# Reshaping a nanobody against a zinc-finger protein

The binder covers a mostly loop-built surface of a ubiquitin-hydrolase Zn-finger-containing protein from Micrococcaceae, possibly a single domain of it. An acidic loop, an aromatic strand and a short helical stretch all contribute to the site.

Target: MENRSNNRPIPGISLSSVPSGTGCLECLSGAEPGWWVHLRRCAQCGHIGCCDSSPSQHASAHARTLGHPVITSYEPEEDWFYETNTKKFFRGPRLPDPQSRPLEQPVPAPAEKVPTDWRERIHR

Starting nanobody: DVQLQASGGGSVQAGGSLRLSCVASQNVSDFETVGWYRQVPGSQRERVALIVGDLANPAGSVEGRFTISRDNAKNSIYLQMNNLKPEDSAVYYCRAVDYFVYWGQGTQVTVSS

Predicted structure:
Amino acid sequence: MENRSNNRPIPGISLSSVPSGTGCLECLSGAEPGWWVHLRRCAQCGHIGCCDSSPSQHASAHARTLGHPVITSYEPEEDWFYETNTKKFFRGPRLPDPQSRPLEQPVPAPAEKVPTDWRERIHR
Amino acid sequence: DVQLQASGGGSVQAGGSLRLSCVASQNVSDFETVGWYRQVPGSQRERVALIVGDLANPAGSVEGRFTISRDNAKNSIYLQMNNLKPEDSAVYYCRAVDYFVYWGQGTQVTVSS
């Protein structure tokens, strides 16, 4: 397949990266406590991980561990990018679909893992 | 809870200007994102412009014509709309996000040719 992303590369972003799934990869793979508030998409490899307000902060951990410092929102109707080393928001290119988690997915999620006191357990 | 009150819509001829306002019941600096969206009946809602951190990000279709801003002292989010076109006619909604998504009630913008 011809790679239409052969224009000038954008550091930390792969125009062919496909999301790893519909929720935080590590939480769904058994990491505890296993729930998240918002989701982020690694712009380089498509890893879907939980945001820094979430108990486990897997998106940031992925960025550090893999050296993939660029993330984008995986929340519906949001299209901002964020460079985690410089802490700068910016406009980025459209990445492969899906553009967000399922619209029907609750926040926080998954519902069966979310404790009743979850608001006391998020990071501020 | 958080409430957003949108205003400033109305009728204007093509080429005109309007300024939309959205007043929040809490400090607007506490939101992760703030923005304006619009919807025409029968169509999907679309992003018009949003602010995240220090980035103001207008949609391509309105870039150069619309400017989003916020005034933390007034707990307000604004959309300055210049050079309005009939295709800009829609209900405009302000949106703010912290852990939850909050929507204003909408304000109608009607642009006649």

Every structure here, and every gain, loss or tie, is a computed estimate rather than a measurement. Numbering runs sequentially along each chain, not by an antibody scheme. The starting design is the first lead.

## Trial 1: E32K/G53I

The binder's E32, in CDR1, forms a salt bridge with target R40, while G53 in CDR2 grazes target F89. The double mutant ranks far worse and has no reliable pose. Lysine may repel R40, or isoleucine may crowd a tight spot.

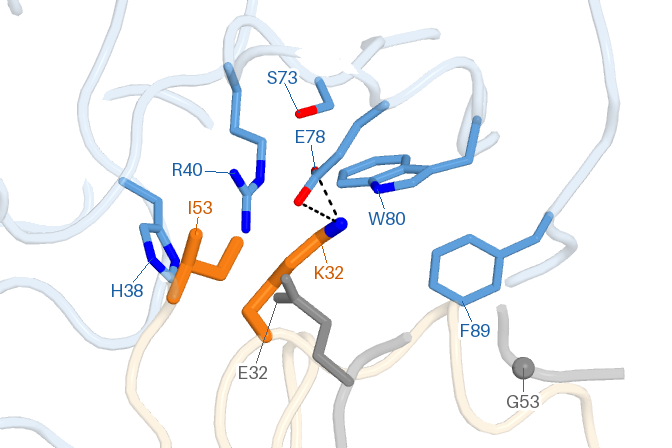
E32K/G53I near target R40 and F89, with old side chains gray, new ones orange and target residues blue. Here and below, any dashes link polar atoms that lie close in one sampled model; only those that persist from model to model count as bonds in the text.

## Trial 2: L55R

L55 in CDR2 rests against target F89 and F90. With arginine there, the design is a much poorer predicted binder, and its placement is uncertain. A positive charge probably suits this aromatic patch badly, especially beside target R91.

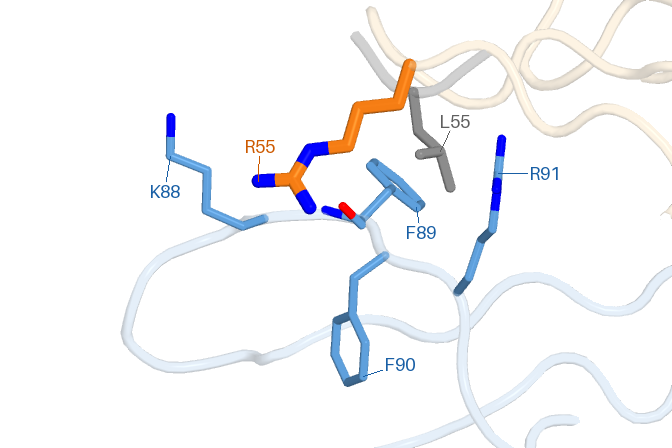
L55R overlaid on the earlier pose, with target F89, F90 and R91.

## Trial 3: R95N/Y99E

In CDR3, R95 pairs with target E78 and hydrogen-bonds to the backbone of target P76. Y99 lies against target V37 and I122, its backbone bonded to target H38. The modelled interface deteriorates sharply, leaving no trustworthy pose. Losing the charge pair or the ring could each be responsible.

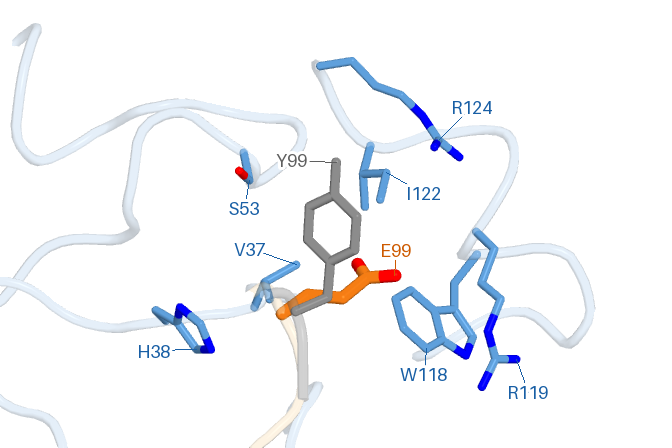
Y99E overlaid on the earlier pose, with target V37, H38 and I122.

## Trial 4: N57I/R95Y/Y99D

The same CDR3 positions change along with N57 in CDR2, which touches and hydrogen-bonds to target R91. This combination ranks far worse, again without a dependable pose. It shares two plausible liabilities with trial 3: no positive charge at 95, and an acid facing nonpolar surface at 99.

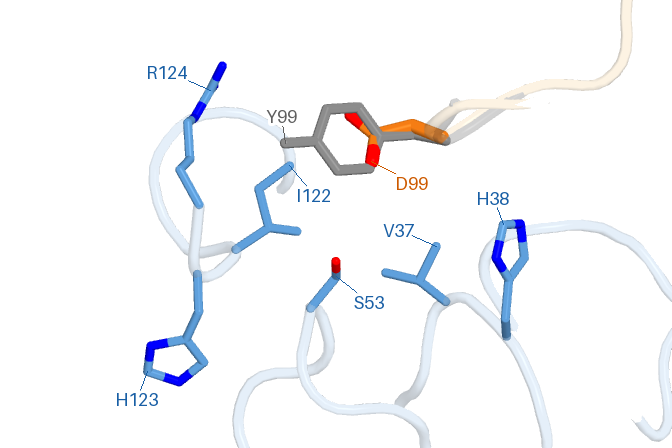
Y99D overlaid on the earlier pose, with target V37, H38 and I122.

## Trial 5: D98L/Y99F

D98 in CDR3 only brushes target H38, and Y99 covers target V37 and I122. The modelled interface improves, making this the current lead. F99 keeps the tyrosine's contacts and adds target W118, while L98 remains peripheral. Broader ring packing may help, as may removing an acid near an acidic target loop.

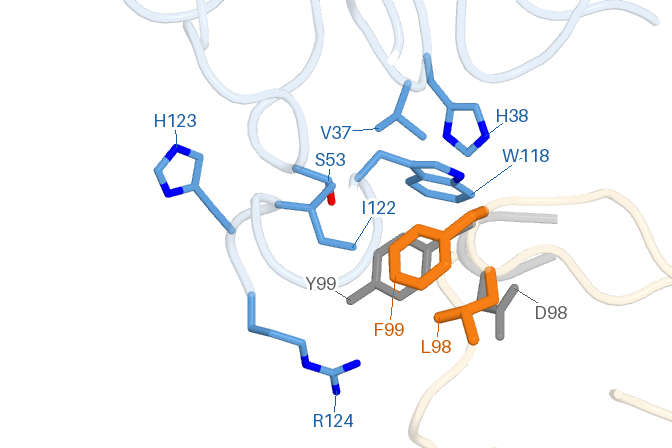
D98L/Y99F with target V37, H38, W118 and I122.

## Trial 6: V52W

V52 in CDR2 nestles against target W80 and F89. The mutation is computed to be strongly unfavorable. Tryptophan also reaches target F90, and E32 gains a hydrogen bond to target H38, but framework R45 loses its salt bridge to target E77 and F100 leaves target R119. The extra bulk seems to disturb the wider fit.

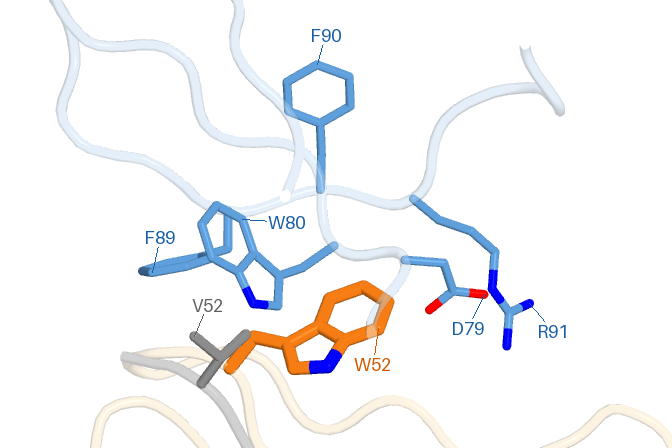
V52W with target W80, F89 and F90.

## Trial 7: G53P/L55P/F99S

G53 and L55 face target F89, with L55 also on F90, and F99 covers the nonpolar patch around target I122. The variant ranks far worse. It docks differently, with the prolines near the target's D52 and S99 making only glancing contact. Prolines may distort CDR2, and serine cannot replace a ring's packing.

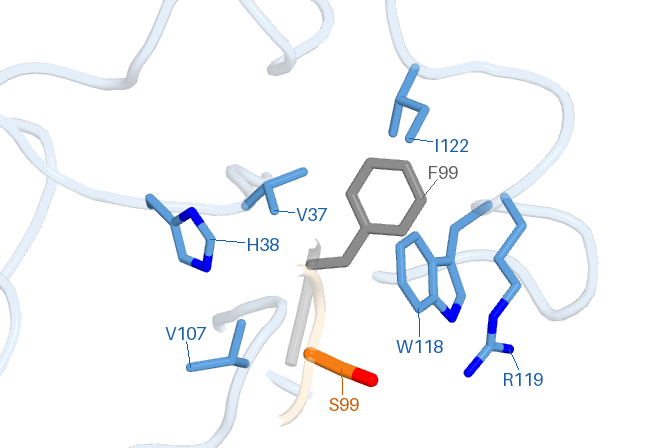
F99S with target V37, W118 and I122.

## Trial 8: G53D/V97F

G53 skims target F89, and V97 in CDR3 skims target H38 and E78. The result is a far poorer predicted binder with no settled pose. Either side chain may be mismatched: an acid beside an aromatic ring, or a large hydrophobe among polar groups.

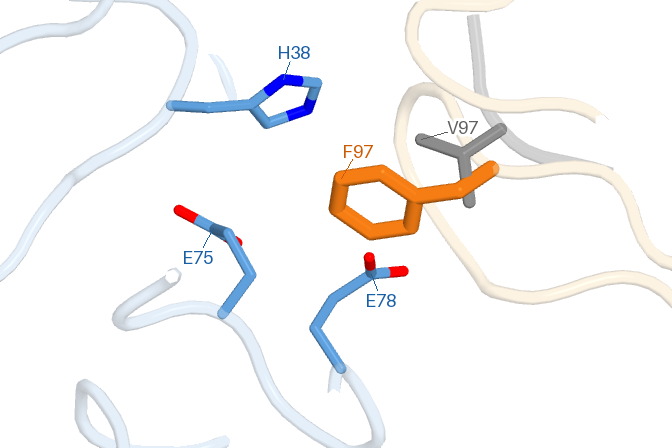
V97F with target H38, E75 and E78.

## Trial 9: N57D

In the current lead, N57 makes only slight contact with target R91. Aspartate ranks better and is carried forward. It lies against R91 in a salt bridge, while P58 gains a backbone hydrogen bond to R91 and T33 meets target W80. The new charge pair apparently outweighs repulsion from nearby target D79.

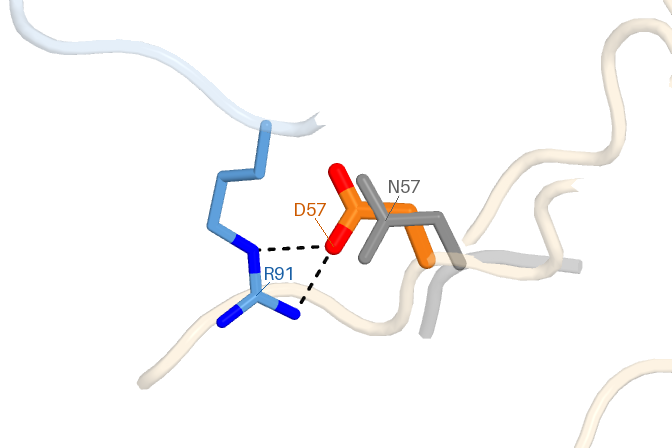
N57D with target R91.

## Trial 10: D57G

This mutation removes the side chain paired with target R91. The modelled interface deteriorates markedly. The nanobody adopts another pose, with G57 just grazing target F89, which suggests that the aspartate helps hold CDR2 in place in this lead.

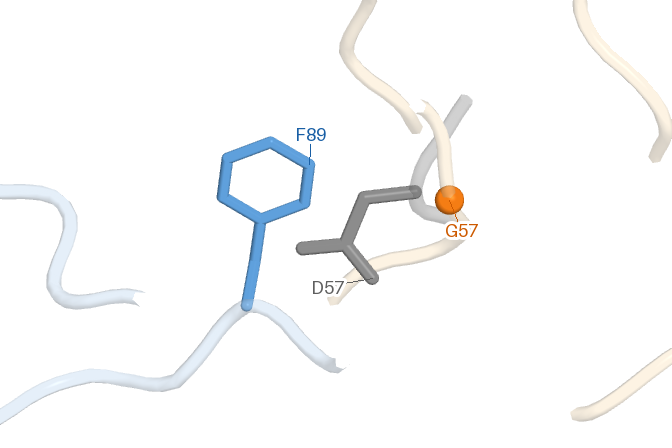
D57G with target F89, the old binder overlaid on the new pose.

## Trial 11: L55Y/V97R/F99Y

L55 contacts target F89 and F90, V97 hardly reaches target H38 and E78, and F99 contacts target V37, W118 and I122. Together the mutations are computed to be favorable, and the variant becomes the current lead.

Y55 keeps both phenylalanine contacts and hydrogen-bonds to the backbone of target R91. R97 hydrogen-bonds to H38 and forms a salt bridge with E78, despite lying near target R40. Y99 retains W118 and I122 but loses V37. The added polar bonds plausibly explain the gain, though no mutation is isolated.

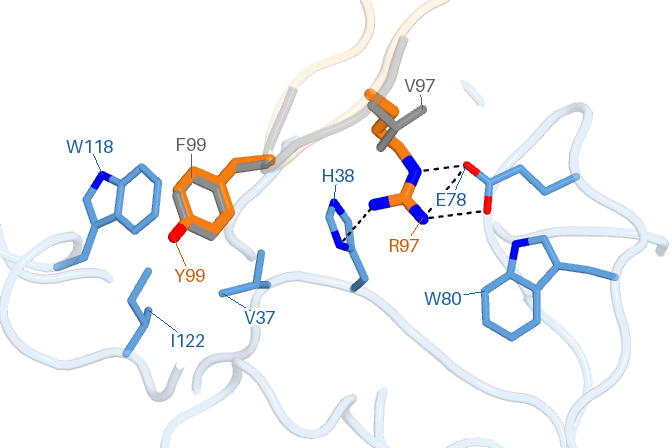
V97R/F99Y with target H38, E78, W118 and I122.

## Trial 12: G53E/Y55A/P58T

G53 lies near target F89, Y55 covers target F89 and F90, and both Y55 and P58 hydrogen-bond to target R91. The variant ranks worse. E53 now contacts F89 and T58 preserves the backbone bond, but A55 loses F90 and R91. Trimming the tyrosine is a likely contributor.

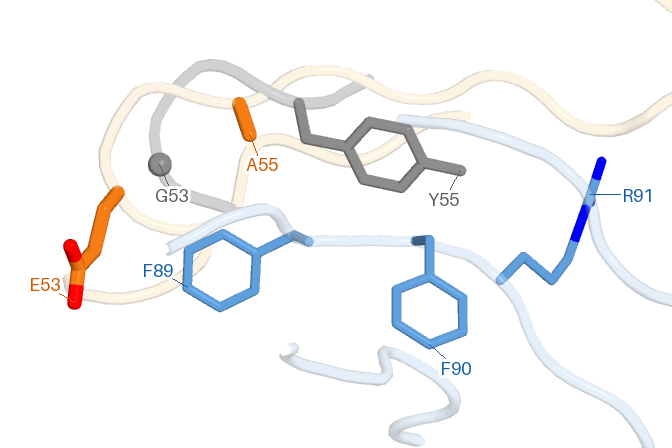
G53E/Y55A with target F89, F90 and R91.

## Trial 13: E32D

E32 still forms its salt bridge with target R40. Shortening it leaves the ranking essentially unchanged, and the lead stays. D32 has no consistent target contact, so this bridge appears dispensable here.

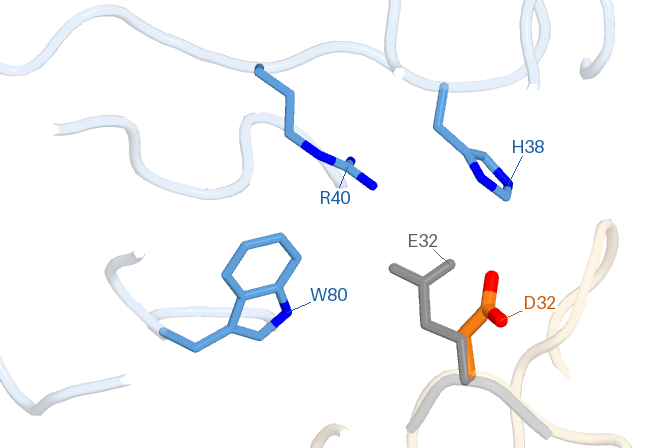
E32D with target H38, R40 and W80.

## Trial 14: V52P/L98D

V52 sits against target W80 and F89, and L98 brushes target H38. The pair is computed to be highly unfavorable, and no convincing pose emerges. The starting design docked with D98, so suspicion falls more on proline, which may bend the CDR2 backbone.

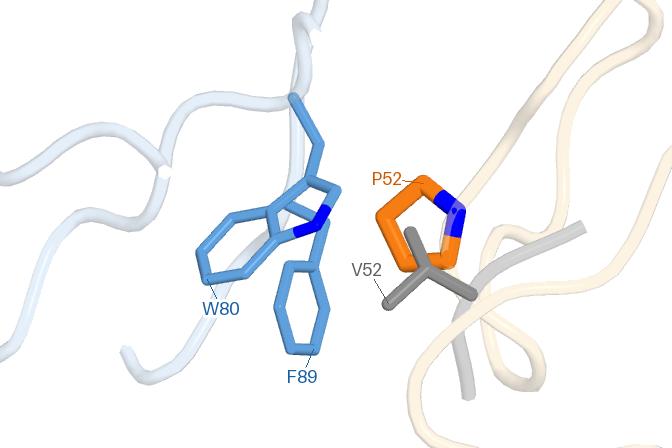
V52P with target W80 and F89.

## Trial 15: Y55S/Y99L/F100L

Three rings are replaced: Y55 on target F89 and F90, Y99 on target W118 and I122, and F100 on W118. The design ranks far worse. S55 scarcely meets F89, L99 keeps only W118, and L100 has no stable contact. Thinner packing at both patches is the likely cause.

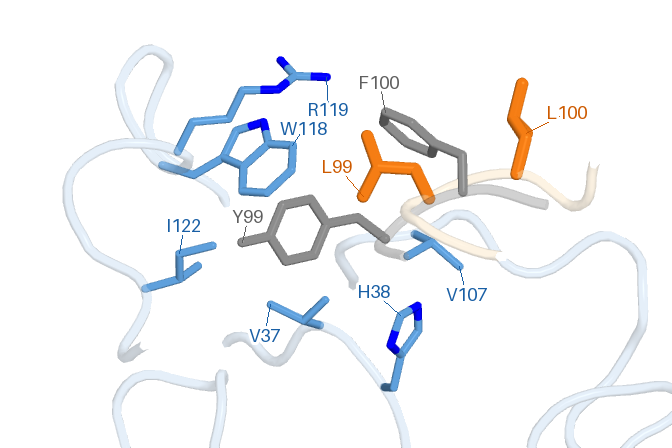
Y99L/F100L with target W118, R119 and I122.

## Trial 16: Y55I/L98V

Y55 spans target F89, F90 and R91, whereas L98 is marginal at target H38. The modelled interface deteriorates greatly. V98 is similarly marginal, but I55 only grazes F89, and F100 loses target W118. Hydrophobicity alone seems insufficient at 55, where a branched side chain may fit poorly.

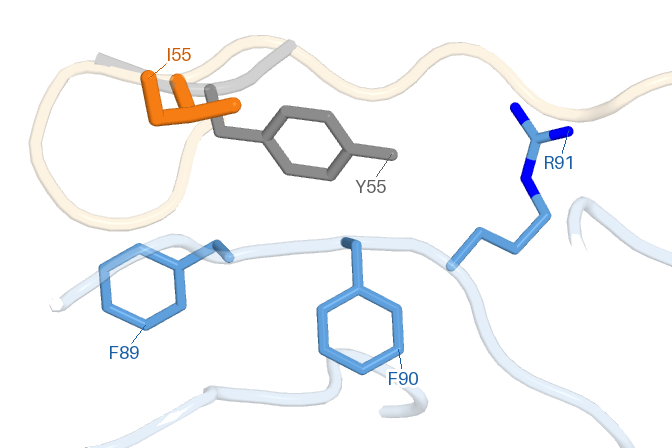
Y55I with target F89, F90 and R91.

## Trial 17: D57G

The salt bridge from D57 to target R91 is removed again, now in a lead carrying Y55 and R97. The variant ranks about the same, and the lead is kept. G57 has no lasting contact, and Y55 loses its bond to R91. The contrast with trial 10 suggests that other contacts from trial 11 now hold the pose.

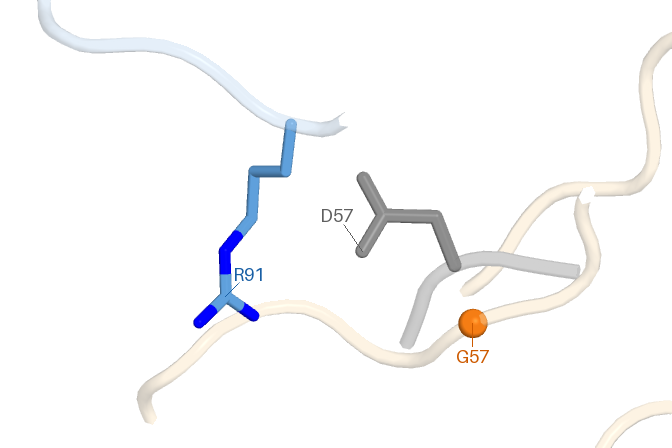
D57G with target R91.

## Trial 18: T33S/R95H

T33 in CDR1 lightly touches target E78 and W80, while R95 bonds to target P76 and E78. This is a much poorer predicted binder. S33 stays marginal, H95 disengages, and R97 loses its hydrogen bond to target H38 while gaining a salt bridge with target E75. Shorter and mostly neutral, histidine probably cannot stand in for arginine.

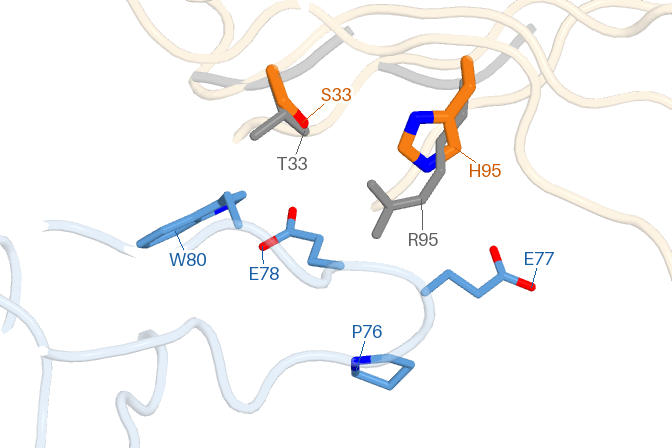
T33S/R95H with target P76, E78 and W80.

## Trial 19: Y55N

Y55, with its contacts to target F89, F90 and R91, now changes alone. Asparagine ranks worse. It retains only F89, and both P58 and E63 lose their bonds to R91. The tyrosine therefore seems to support its neighbors as well as cover the strand.

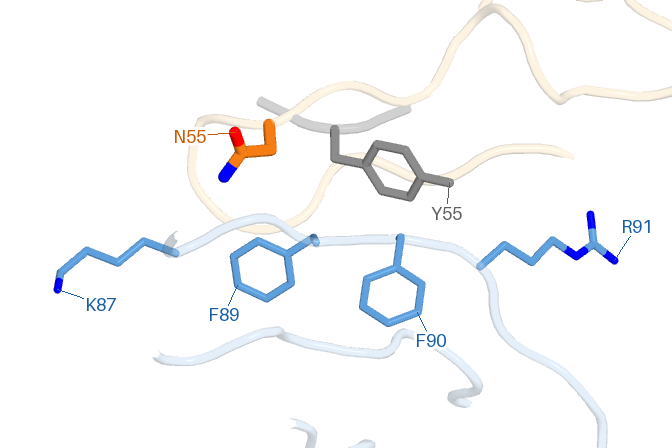
Y55N with target F89, F90 and R91.

## The final design

The best design comes from trial 11 and carries L55Y/N57D/V97R/D98L, with position 99 back to tyrosine. It ranks far better than the start, and its interface is predicted with confidence.

Final nanobody: DVQLQASGGGSVQAGGSLRLSCVASQNVSDFETVGWYRQVPGSQRERVALIVGDYADPAGSVEGRFTISRDNAKNSIYLQMNNLKPEDSAVYYCRARLYFVYWGQGTQVTVSS

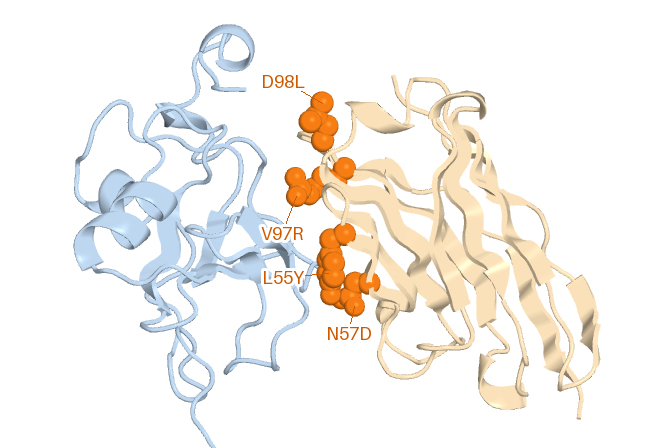
The final complex, with the target pale blue, the binder pale orange and side chains that differ from the start as orange spheres.

## What this target wants

The predictions favor positive charge along the target's E77–D79 loop. R95 and R97 meet E78, while the unmutated framework residues R45 and R47 pair with E77 and D79. Every variant replacing R95 ranks far worse, although each carries other mutations.

On the target's aromatic surfaces, they favor compact valine at binder position 52, tyrosine at 55, and tyrosine or phenylalanine at 99, with F100 alongside against target W118. An acid at 57 complements target R91, though its value depends on the surrounding design. Binder position 32 tolerates a shorter acid, and the contribution of L98 is unresolved.

The models disfavor tryptophan at 52, arginine or small side chains at 55, and combinations that put proline into CDR2, replace G53 or remove the ring at 99.